Binder candidates against an M67 family metallopeptidase from Emcibacteraceae

The target is an M67 family metallopeptidase from the bacterial family Emcibacteraceae, and the chain used here may be one domain of the protein. Enzymes of this family typically use a bound metal ion, commonly zinc, to cut peptide or isopeptide bonds. The binder is a single chain of 65 residues built from short helices. Structures and outcomes alike are computed here: no measured affinities support them, and whether any of these designs binds in reality is unknown.

Target sequence: MTLRVPRSCLDQIRAAGQDAYPLEACGLLIGRDGEVMQVVPADNISATPDKAFEVDPQTLIHWQKKLRGTGRCILGSYHSHPDHPAAPSGRDRVRITEDGQLWVILSVTPDGAGEINFFQAQEGDFAPLKVSVF

Starting binder sequence: MDERSLEIWRELFEKYSPEDYKDIFELFKYFVQQKLGRKLSEEEAKEMFEEFARENGIKKYELKQ

The site considered on the target is centred on a helix whose exposed residues include P57, Q58, L60, I61, H62, Q64 and K65. It offers a greasy patch, chiefly L60 and I61, bordered by polar and charged side chains. On one side lies a loop with N44, I45, S46, A47 and P49; on another are R95, T97 and E98, with E54 close by in a loop. R68 lies beyond the end of the helix. A binder therefore meets both nonpolar surface and charges of either sign. The starting design is not placed on this site with any certainty, so its residues cannot yet be assigned partners.

1. The first candidate carries L12F + Y30Q + K39L. L12 is in the binder's first helix, Y30 in its second and K39 in the loop that follows. With no reliable placement of the starting design, what the old residues touch is unknown. The candidate is less likely to bind, by the model, and the starting design remains the current lead. The new side chains have no dependable contacts either, so the structures do not explain the result or divide it among the swaps.

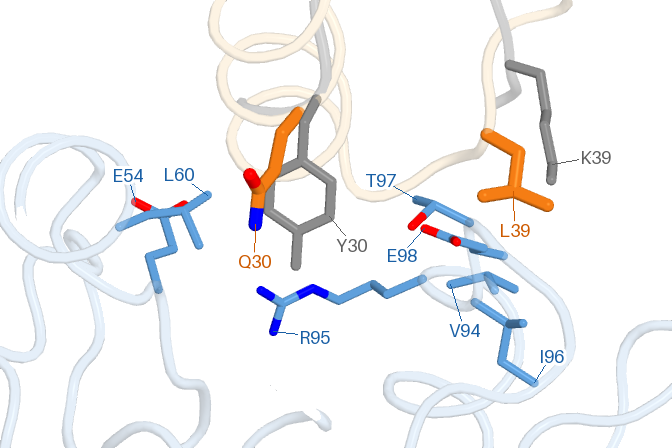
Close-up of Y30Q and K39L, with the old side chains in gray, the new ones in orange and target residues including R95, T97 and E98 in blue. Throughout, dashed lines are the polar contacts of just the one model drawn; the description keeps to bonds found in a majority of the models.

2. Next comes Y16F + I24V, made on the starting design. Y16 sits in the loop between the first two helices, and I24 is in the second helix; neither has an assignable partner. Predicted binding is essentially unchanged, and the lead stays as it is. Both swaps are conservative: one removes a hydroxyl but keeps the aromatic ring, the other slightly trims a nonpolar side chain. That mildness may be why little changes, though no trustworthy contacts exist to test the idea.

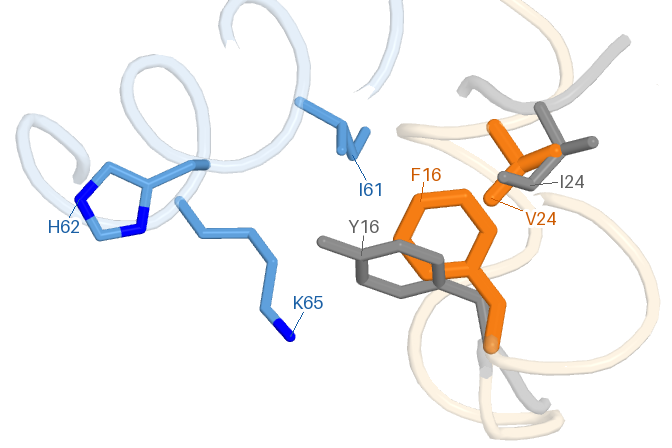
Close-up of Y16F and I24V beside target residues I61, H62 and K65.

3. The third candidate combines Q34D + K39L, again on the starting design. Q34 is in the second helix and K39 in the loop after it, both still without identifiable contacts. The pair scores below the current lead and is not carried forward. Q34D introduces a negative charge and K39L removes a positive one, but without a dependable placement neither change can be tied to a target residue. The cause stays open.

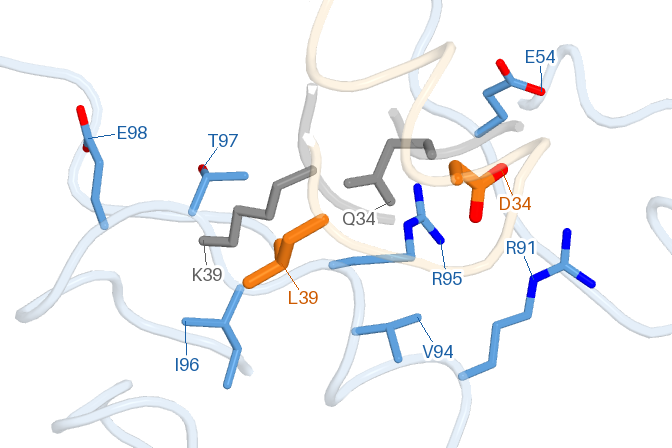
Close-up of Q34D and K39L, with target residues including E54, R95 and T97.

4. This candidate makes I8A + L27I + M48K on the starting design. I8 is in the first helix, L27 in the second and M48 in the third, and their original partners are unknown. The modelled interaction gets stronger, and the candidate becomes the current lead with all its swaps retained. The binder now has a readable position: A8 rests against P57, and I27 lies over P57, L60 and I61, while K48 has no lasting contact with the target. A nonpolar side chain at 27 suits that greasy patch, but L27 was nonpolar too, so the contacts do not show which swap matters.

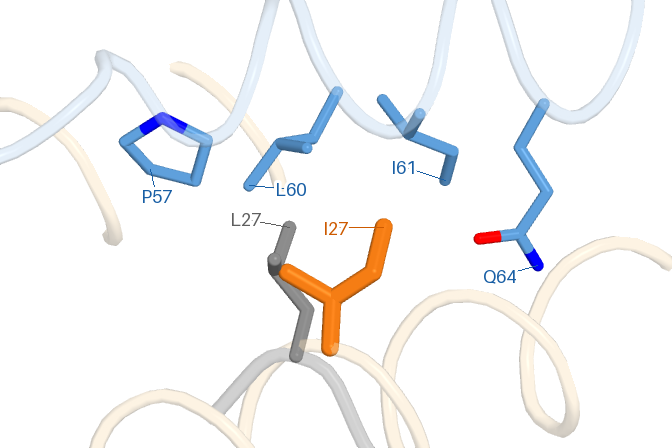
Close-up of L27I with target residues P57, L60, I61 and Q64.

5. D20E + I24G is tried on the new lead. Both residues are in the second helix: D20 lies against K65 and forms a salt bridge with it, while I24 covers I61. The combination is predicted to be strongly harmful, so D20 and I24 stay. The model no longer places the binder with confidence, and neither new residue has an assignable partner. Glutamate keeps the negative charge, whereas glycine gives up the nonpolar side chain facing I61; that loss may contribute, but the swaps are not separated.

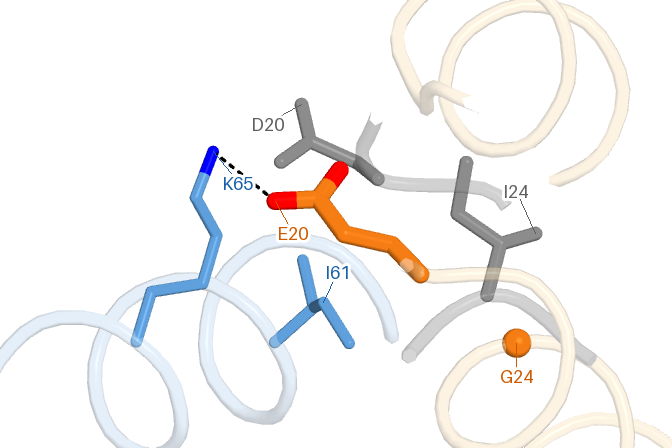
Close-up of D20E and I24G with target residues I61 and K65.

6. Now Q33Y + Q34M is made in the second helix of the lead. Q33 touches T97, and Q34 rests against R95 while hydrogen-bonding to it. By the model this version is less likely to bind, and it is set aside. A dependable placement is lost, leaving no contacts for Y33 or M34. Methionine cannot replace glutamine's side-chain hydrogen bond to R95, which is a possible reason, although the larger Y33 arrives at the same time.

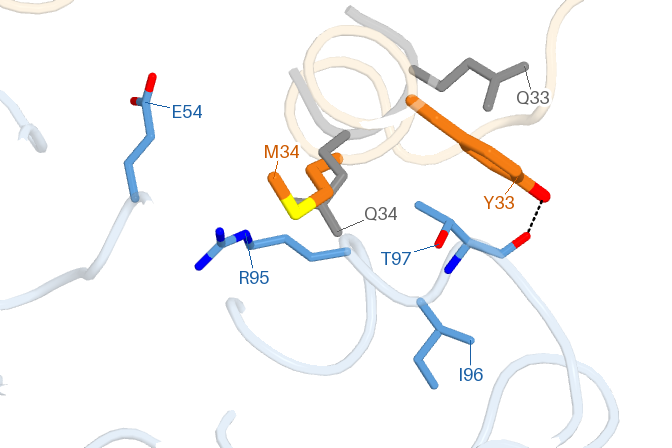
Close-up of Q33Y and Q34M with target residues E54, R95, I96 and T97.

7. R4K + K39E follows, on the same lead. R4, in the first helix, lies on I45 and hydrogen-bonds to the backbone of S46; K39, in the loop after the second helix, touches T97. Predicted binding is about the same, so the lead does not change. K4 still covers I45 but lacks the bond to S46, E39 remains against T97, and L12 loses its contact with I61. The preserved positive charge at 4 and the continued contact at 39 are consistent with a small overall effect.

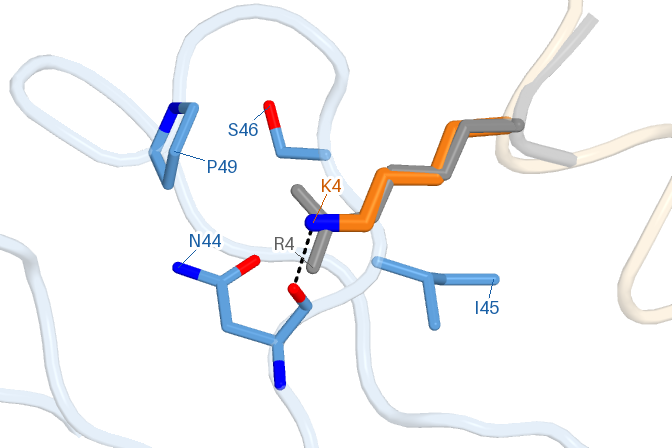
Close-up of R4K with target residues N44, I45, S46 and P49.

8. The next candidate brings Y16F + I27F to the lead. Y16, in the first connecting loop, lies against I61 and K65, and I27, in the second helix, covers P57, L60 and I61. This pair is predicted to be helpful; it becomes the current lead, with both phenylalanines kept. F16 retains its partners. F27 still covers L60 and I61 but exchanges P57 for Q64, and K15 newly reaches Q58. A larger aromatic side chain may fill the patch around I61 more fully, but the gain belongs to the pair.

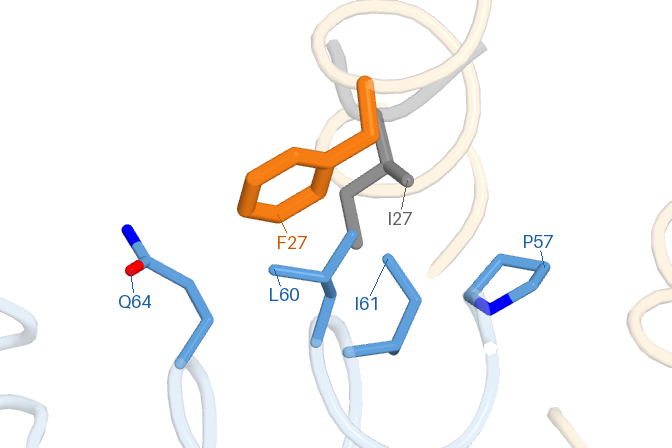
Close-up of I27F with target residues P57, L60, I61 and Q64.

9. A single swap, Q34R, is placed on this lead. Q34, in the second helix, hydrogen-bonds to R95 and rests against it. Predicted binding is greatly reduced, and Q34 is retained. The binder's placement becomes uncertain, so R34 has no contacts to report. Because this swap stands alone, the loss can be assigned to it in this version of the binder: arginine puts a positive charge where the old residue met positively charged R95, and repulsion is a likely reason.

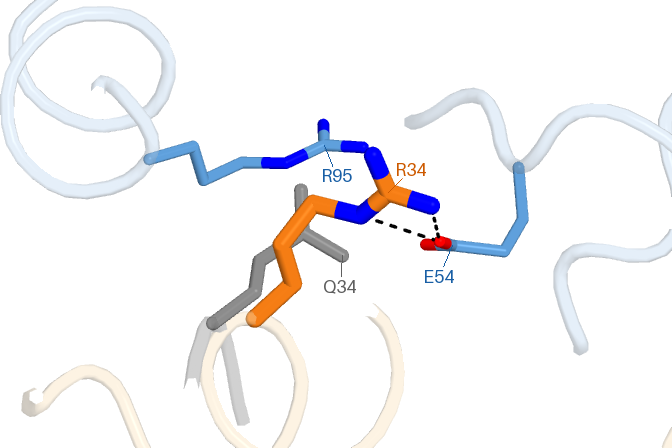
Close-up of Q34R with target residues E54 and R95.

10. R4Q is also tested alone on the lead. From the first helix, R4 lies on I45 and hydrogen-bonds to the backbone of N44 and S46. The candidate scores below the lead, which keeps R4. Q4 still rests on I45, but the hydrogen bonds to the loop are gone. Glutamine is shorter and uncharged, so it probably holds that loop less well; contact with I45 alone does not appear to compensate.

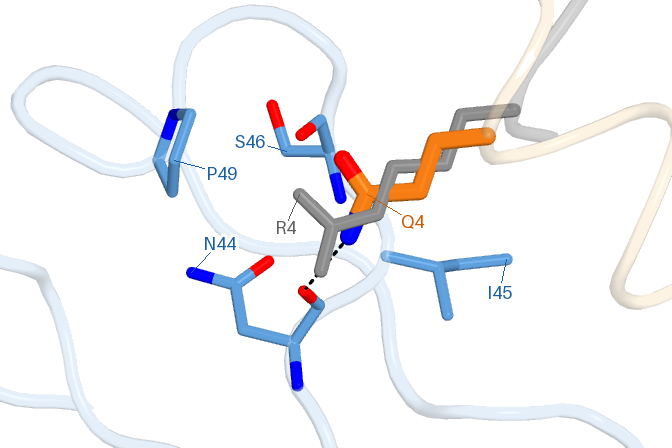
Close-up of R4Q with target residues N44, I45, S46 and P49.

11. L12Y + I24A + K35E is then made on the lead. L12, in the first helix, touches P57, Q58 and I61. In the second helix, I24 covers I61 and K35 forms a salt bridge with E54. The modelled interaction gets much weaker, and none of these swaps is kept. No confident contacts remain for the new residues. K35E would set a negative charge near negatively charged E54, a plausible source of trouble, but the changes at 12 and 24 may matter as much.

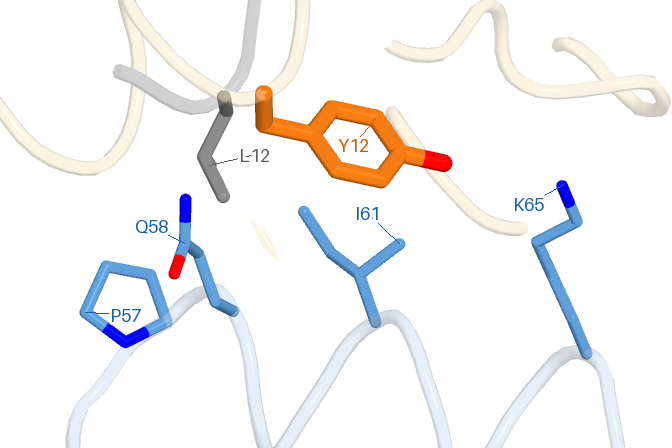
Close-up of L12Y with target residues P57, Q58, I61 and K65.

12. D20Y + F31N changes two positions in the second helix of the lead. D20 lies against K65 and is paired with it in a salt bridge; F31 rests against E54. By the model, this candidate is far less likely to bind, and the lead stands. Neither Y20 nor N31 has a dependable partner. Tyrosine lacks the negative charge that pairs with K65, which may account for part of the loss, while the contribution of F31N cannot be separated.

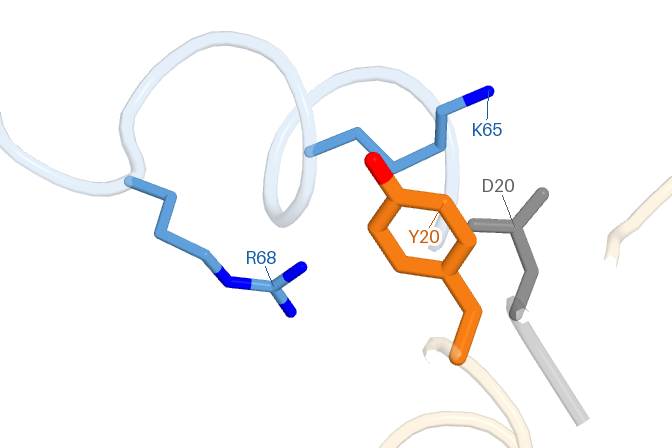
Close-up of D20Y with target residues K65 and R68.

13. L12A is made alone on the lead. L12 faces the target helix from the binder's first helix, touching P57, Q58 and I61. Predicted binding improves by a wide margin, and alanine enters the current lead. A12 touches only P57, but other contacts appear: R4 with A47, A8 with I45 and D23 with Q64. R4 gives up its hydrogen bond to the backbone of S46. The likely reason is size: a smaller residue may let the helix settle so that its neighbours reach more of the target.

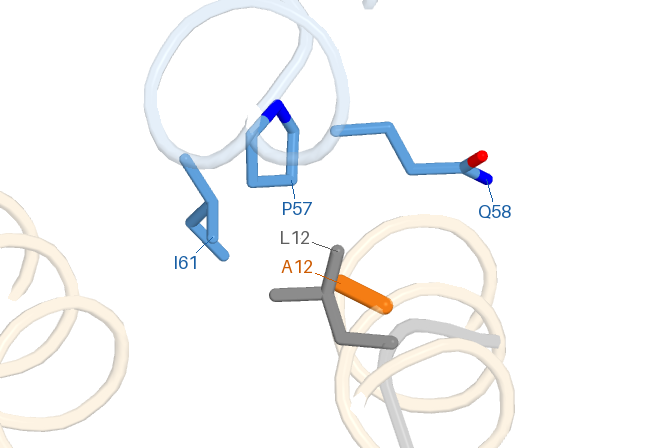
Close-up of L12A with target residues P57, Q58 and I61.

14. On this lead, A8L + Q34M + G37K is tried. A8, in the first helix, touches I45 and P57; Q34, in the second, hydrogen-bonds to R95 and lies against it; G37, in the following loop, makes only marginal contact with V94 and T97. The combination scores far below the lead and goes no further. The placement is no longer dependable. All three swaps add bulk or remove polarity, and crowding at the small A8 is one possibility, but the result does not isolate it.

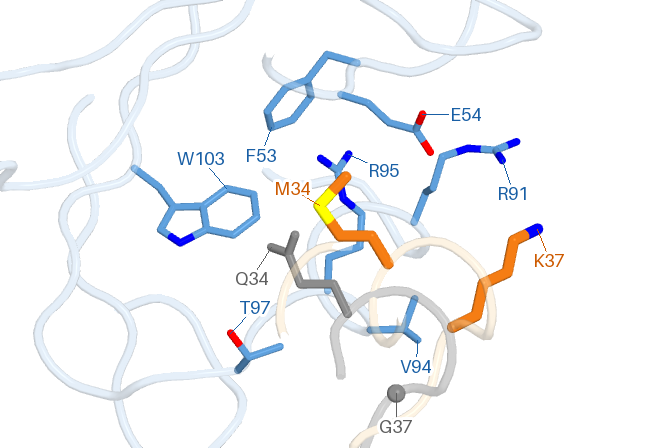
Close-up of Q34M and G37K with target residues including E54, V94, R95 and T97.

15. R4K + Q34R is made on the lead. R4 lies on I45 and A47 and hydrogen-bonds to the backbone of N44, while Q34 hydrogen-bonds to R95 and rests against it. The model predicts improved binding, and this candidate becomes the current lead. K4 holds the backbone of both N44 and S46 and still covers I45. R34 forms a salt bridge with E54 despite lying against like-charged R95, and K35 loses its own bridge to E54. F16 now reaches H62, and Y30 reaches T97 and hydrogen-bonds to E98. The bridge to E54 may offset the repulsion from R95. Q34R fared badly alone in candidate 9, before L12A, so its value seems to depend on its surroundings.

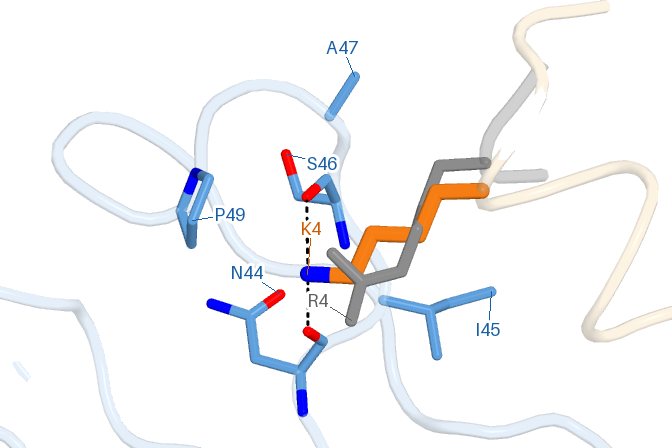
Close-up of R4K with target residues N44, I45, S46, A47 and P49.

16. E11Y + R34L comes next. E11, in the first helix, hydrogen-bonds to Q58; R34, in the second, bridges to E54 and lies close to R95. This candidate is predicted to be strongly harmful, so E11 and R34 remain. Y11 keeps the hydrogen bond to Q58 and also rests against it. L34 still touches R95 but has no charge to pair with E54, and Y30 exchanges its bond to E98 for one to the backbone of R95. The lost salt bridge is a reasonable suspect, though E11Y is not cleared.

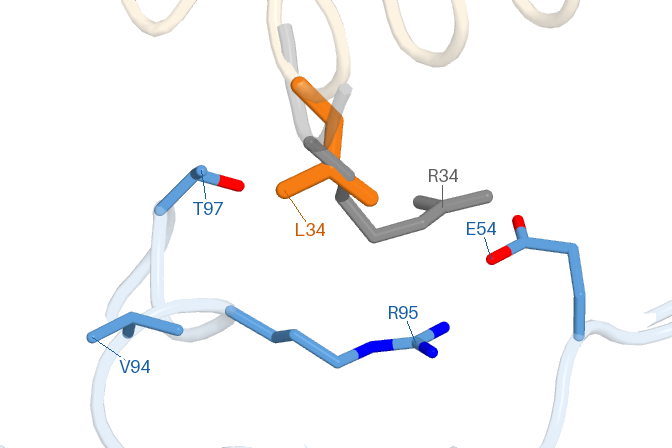
Close-up of R34L with target residues E54, V94, R95 and T97.

17. E26D + Y30S + Q33E alters the second helix of the lead. E26 lies near like-charged E98, Y30 touches T97 and E98 and hydrogen-bonds to E98, and Q33 only grazes T97. The predicted result is roughly level with the lead, which is left unchanged. D26 and E33 have no lasting contacts, and S30 scarcely reaches T97. Relief of the repulsion between E26 and E98 might balance the loss of Y30's contacts, but the combined result cannot confirm this.

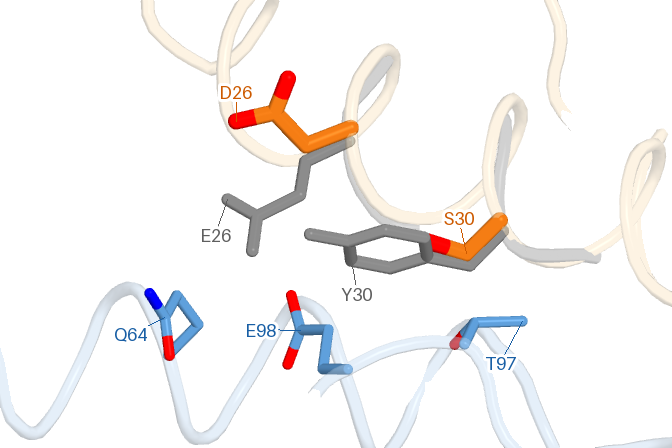
Close-up of E26D and Y30S with target residues Q64, T97 and E98.

18. F16L + K39H is made on the same lead. F16, in the first connecting loop, lies against Q58, I61 and H62; K39, in the later loop, just brushes T97. Predicted binding falls sharply, and the lead keeps both original residues. No reliable placement remains for L16 or H39. Leucine is nonpolar but smaller than phenylalanine and lacks its aromatic ring, so it may cover this part of the target less well. K39H could also contribute.

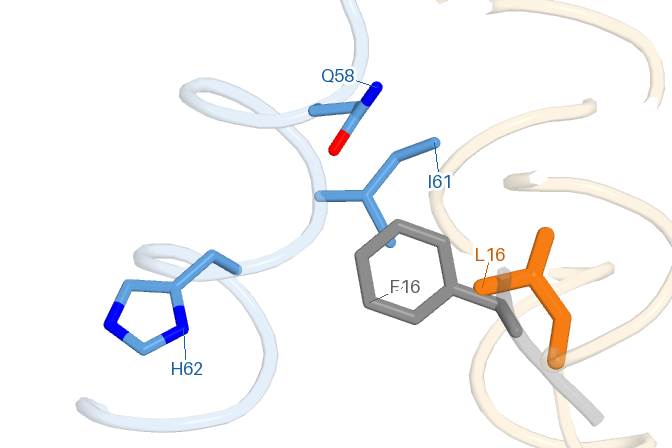
Close-up of F16L, with the variant laid onto the earlier design's pose and target residues Q58, I61 and H62 shown.

The overall best is candidate 15, which is predicted to be far better than the starting design. Relative to that start it carries R4K, I8A, L12A, Y16F, L27F, Q34R and M48K.

Final binder sequence: MDEKSLEAWREAFEKFSPEDYKDIFEFFKYFVQRKLGRKLSEEEAKEKFEEFARENGIKKYELKQ

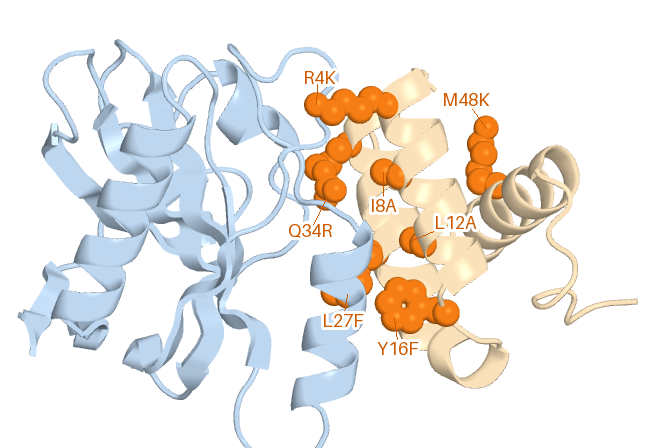
The whole final complex, with the target in pale blue, the binder in pale orange and the side chains that differ from the start as orange spheres.

What this target wants from a binder, as the predictions favor it, begins with a closely fitting first helix. Alanine is the best supported choice at 12: L12A alone brings a large predicted gain, whereas the candidates with phenylalanine or tyrosine there do worse, each alongside other swaps. A8 also sits at the interface, against I45 and P57; leucine there appears only in a failing combination, so small size at 8 is a reasonable but less certain preference.

The greasy surface around L60 and I61 favors nonpolar side chains from the second helix and the loop before it. F27 and F16 fill these roles in the final design, with I24 also against I61. Replacing I24 with glycine or alanine occurs only in strongly harmful combinations, while valine is tolerated in the early, poorly placed design. F16L likewise fails only in company, so the preference for an aromatic ring at 16 remains tentative.

Around this patch, charge should match the target. At position 4, a long, positively charged side chain can hold the backbone of the N44 and S46 loop; lysine and arginine both serve, while glutamine alone is worse. D20 pairs with K65, and D23 with R68, although D23 is never varied. Both swaps at D20 come in failing pairs, so keeping aspartate is prudent rather than proven.

Position 34 needs the most care. Arginine can bridge to E54, but it also lies near R95: it is harmful alone in an earlier lead and part of a gain after L12A, together with R4K. Aspartate, methionine and leucine there all occur in losing combinations. Y30 contacts T97 and E98, yet a candidate without that tyrosine holds level, so those contacts look less essential.

The predictions therefore advise against bulk at 12, loss of the positive charge at 4, and unpaired charge near R95 or E54. They also favor testing position 34 again whenever the neighbouring interface changes.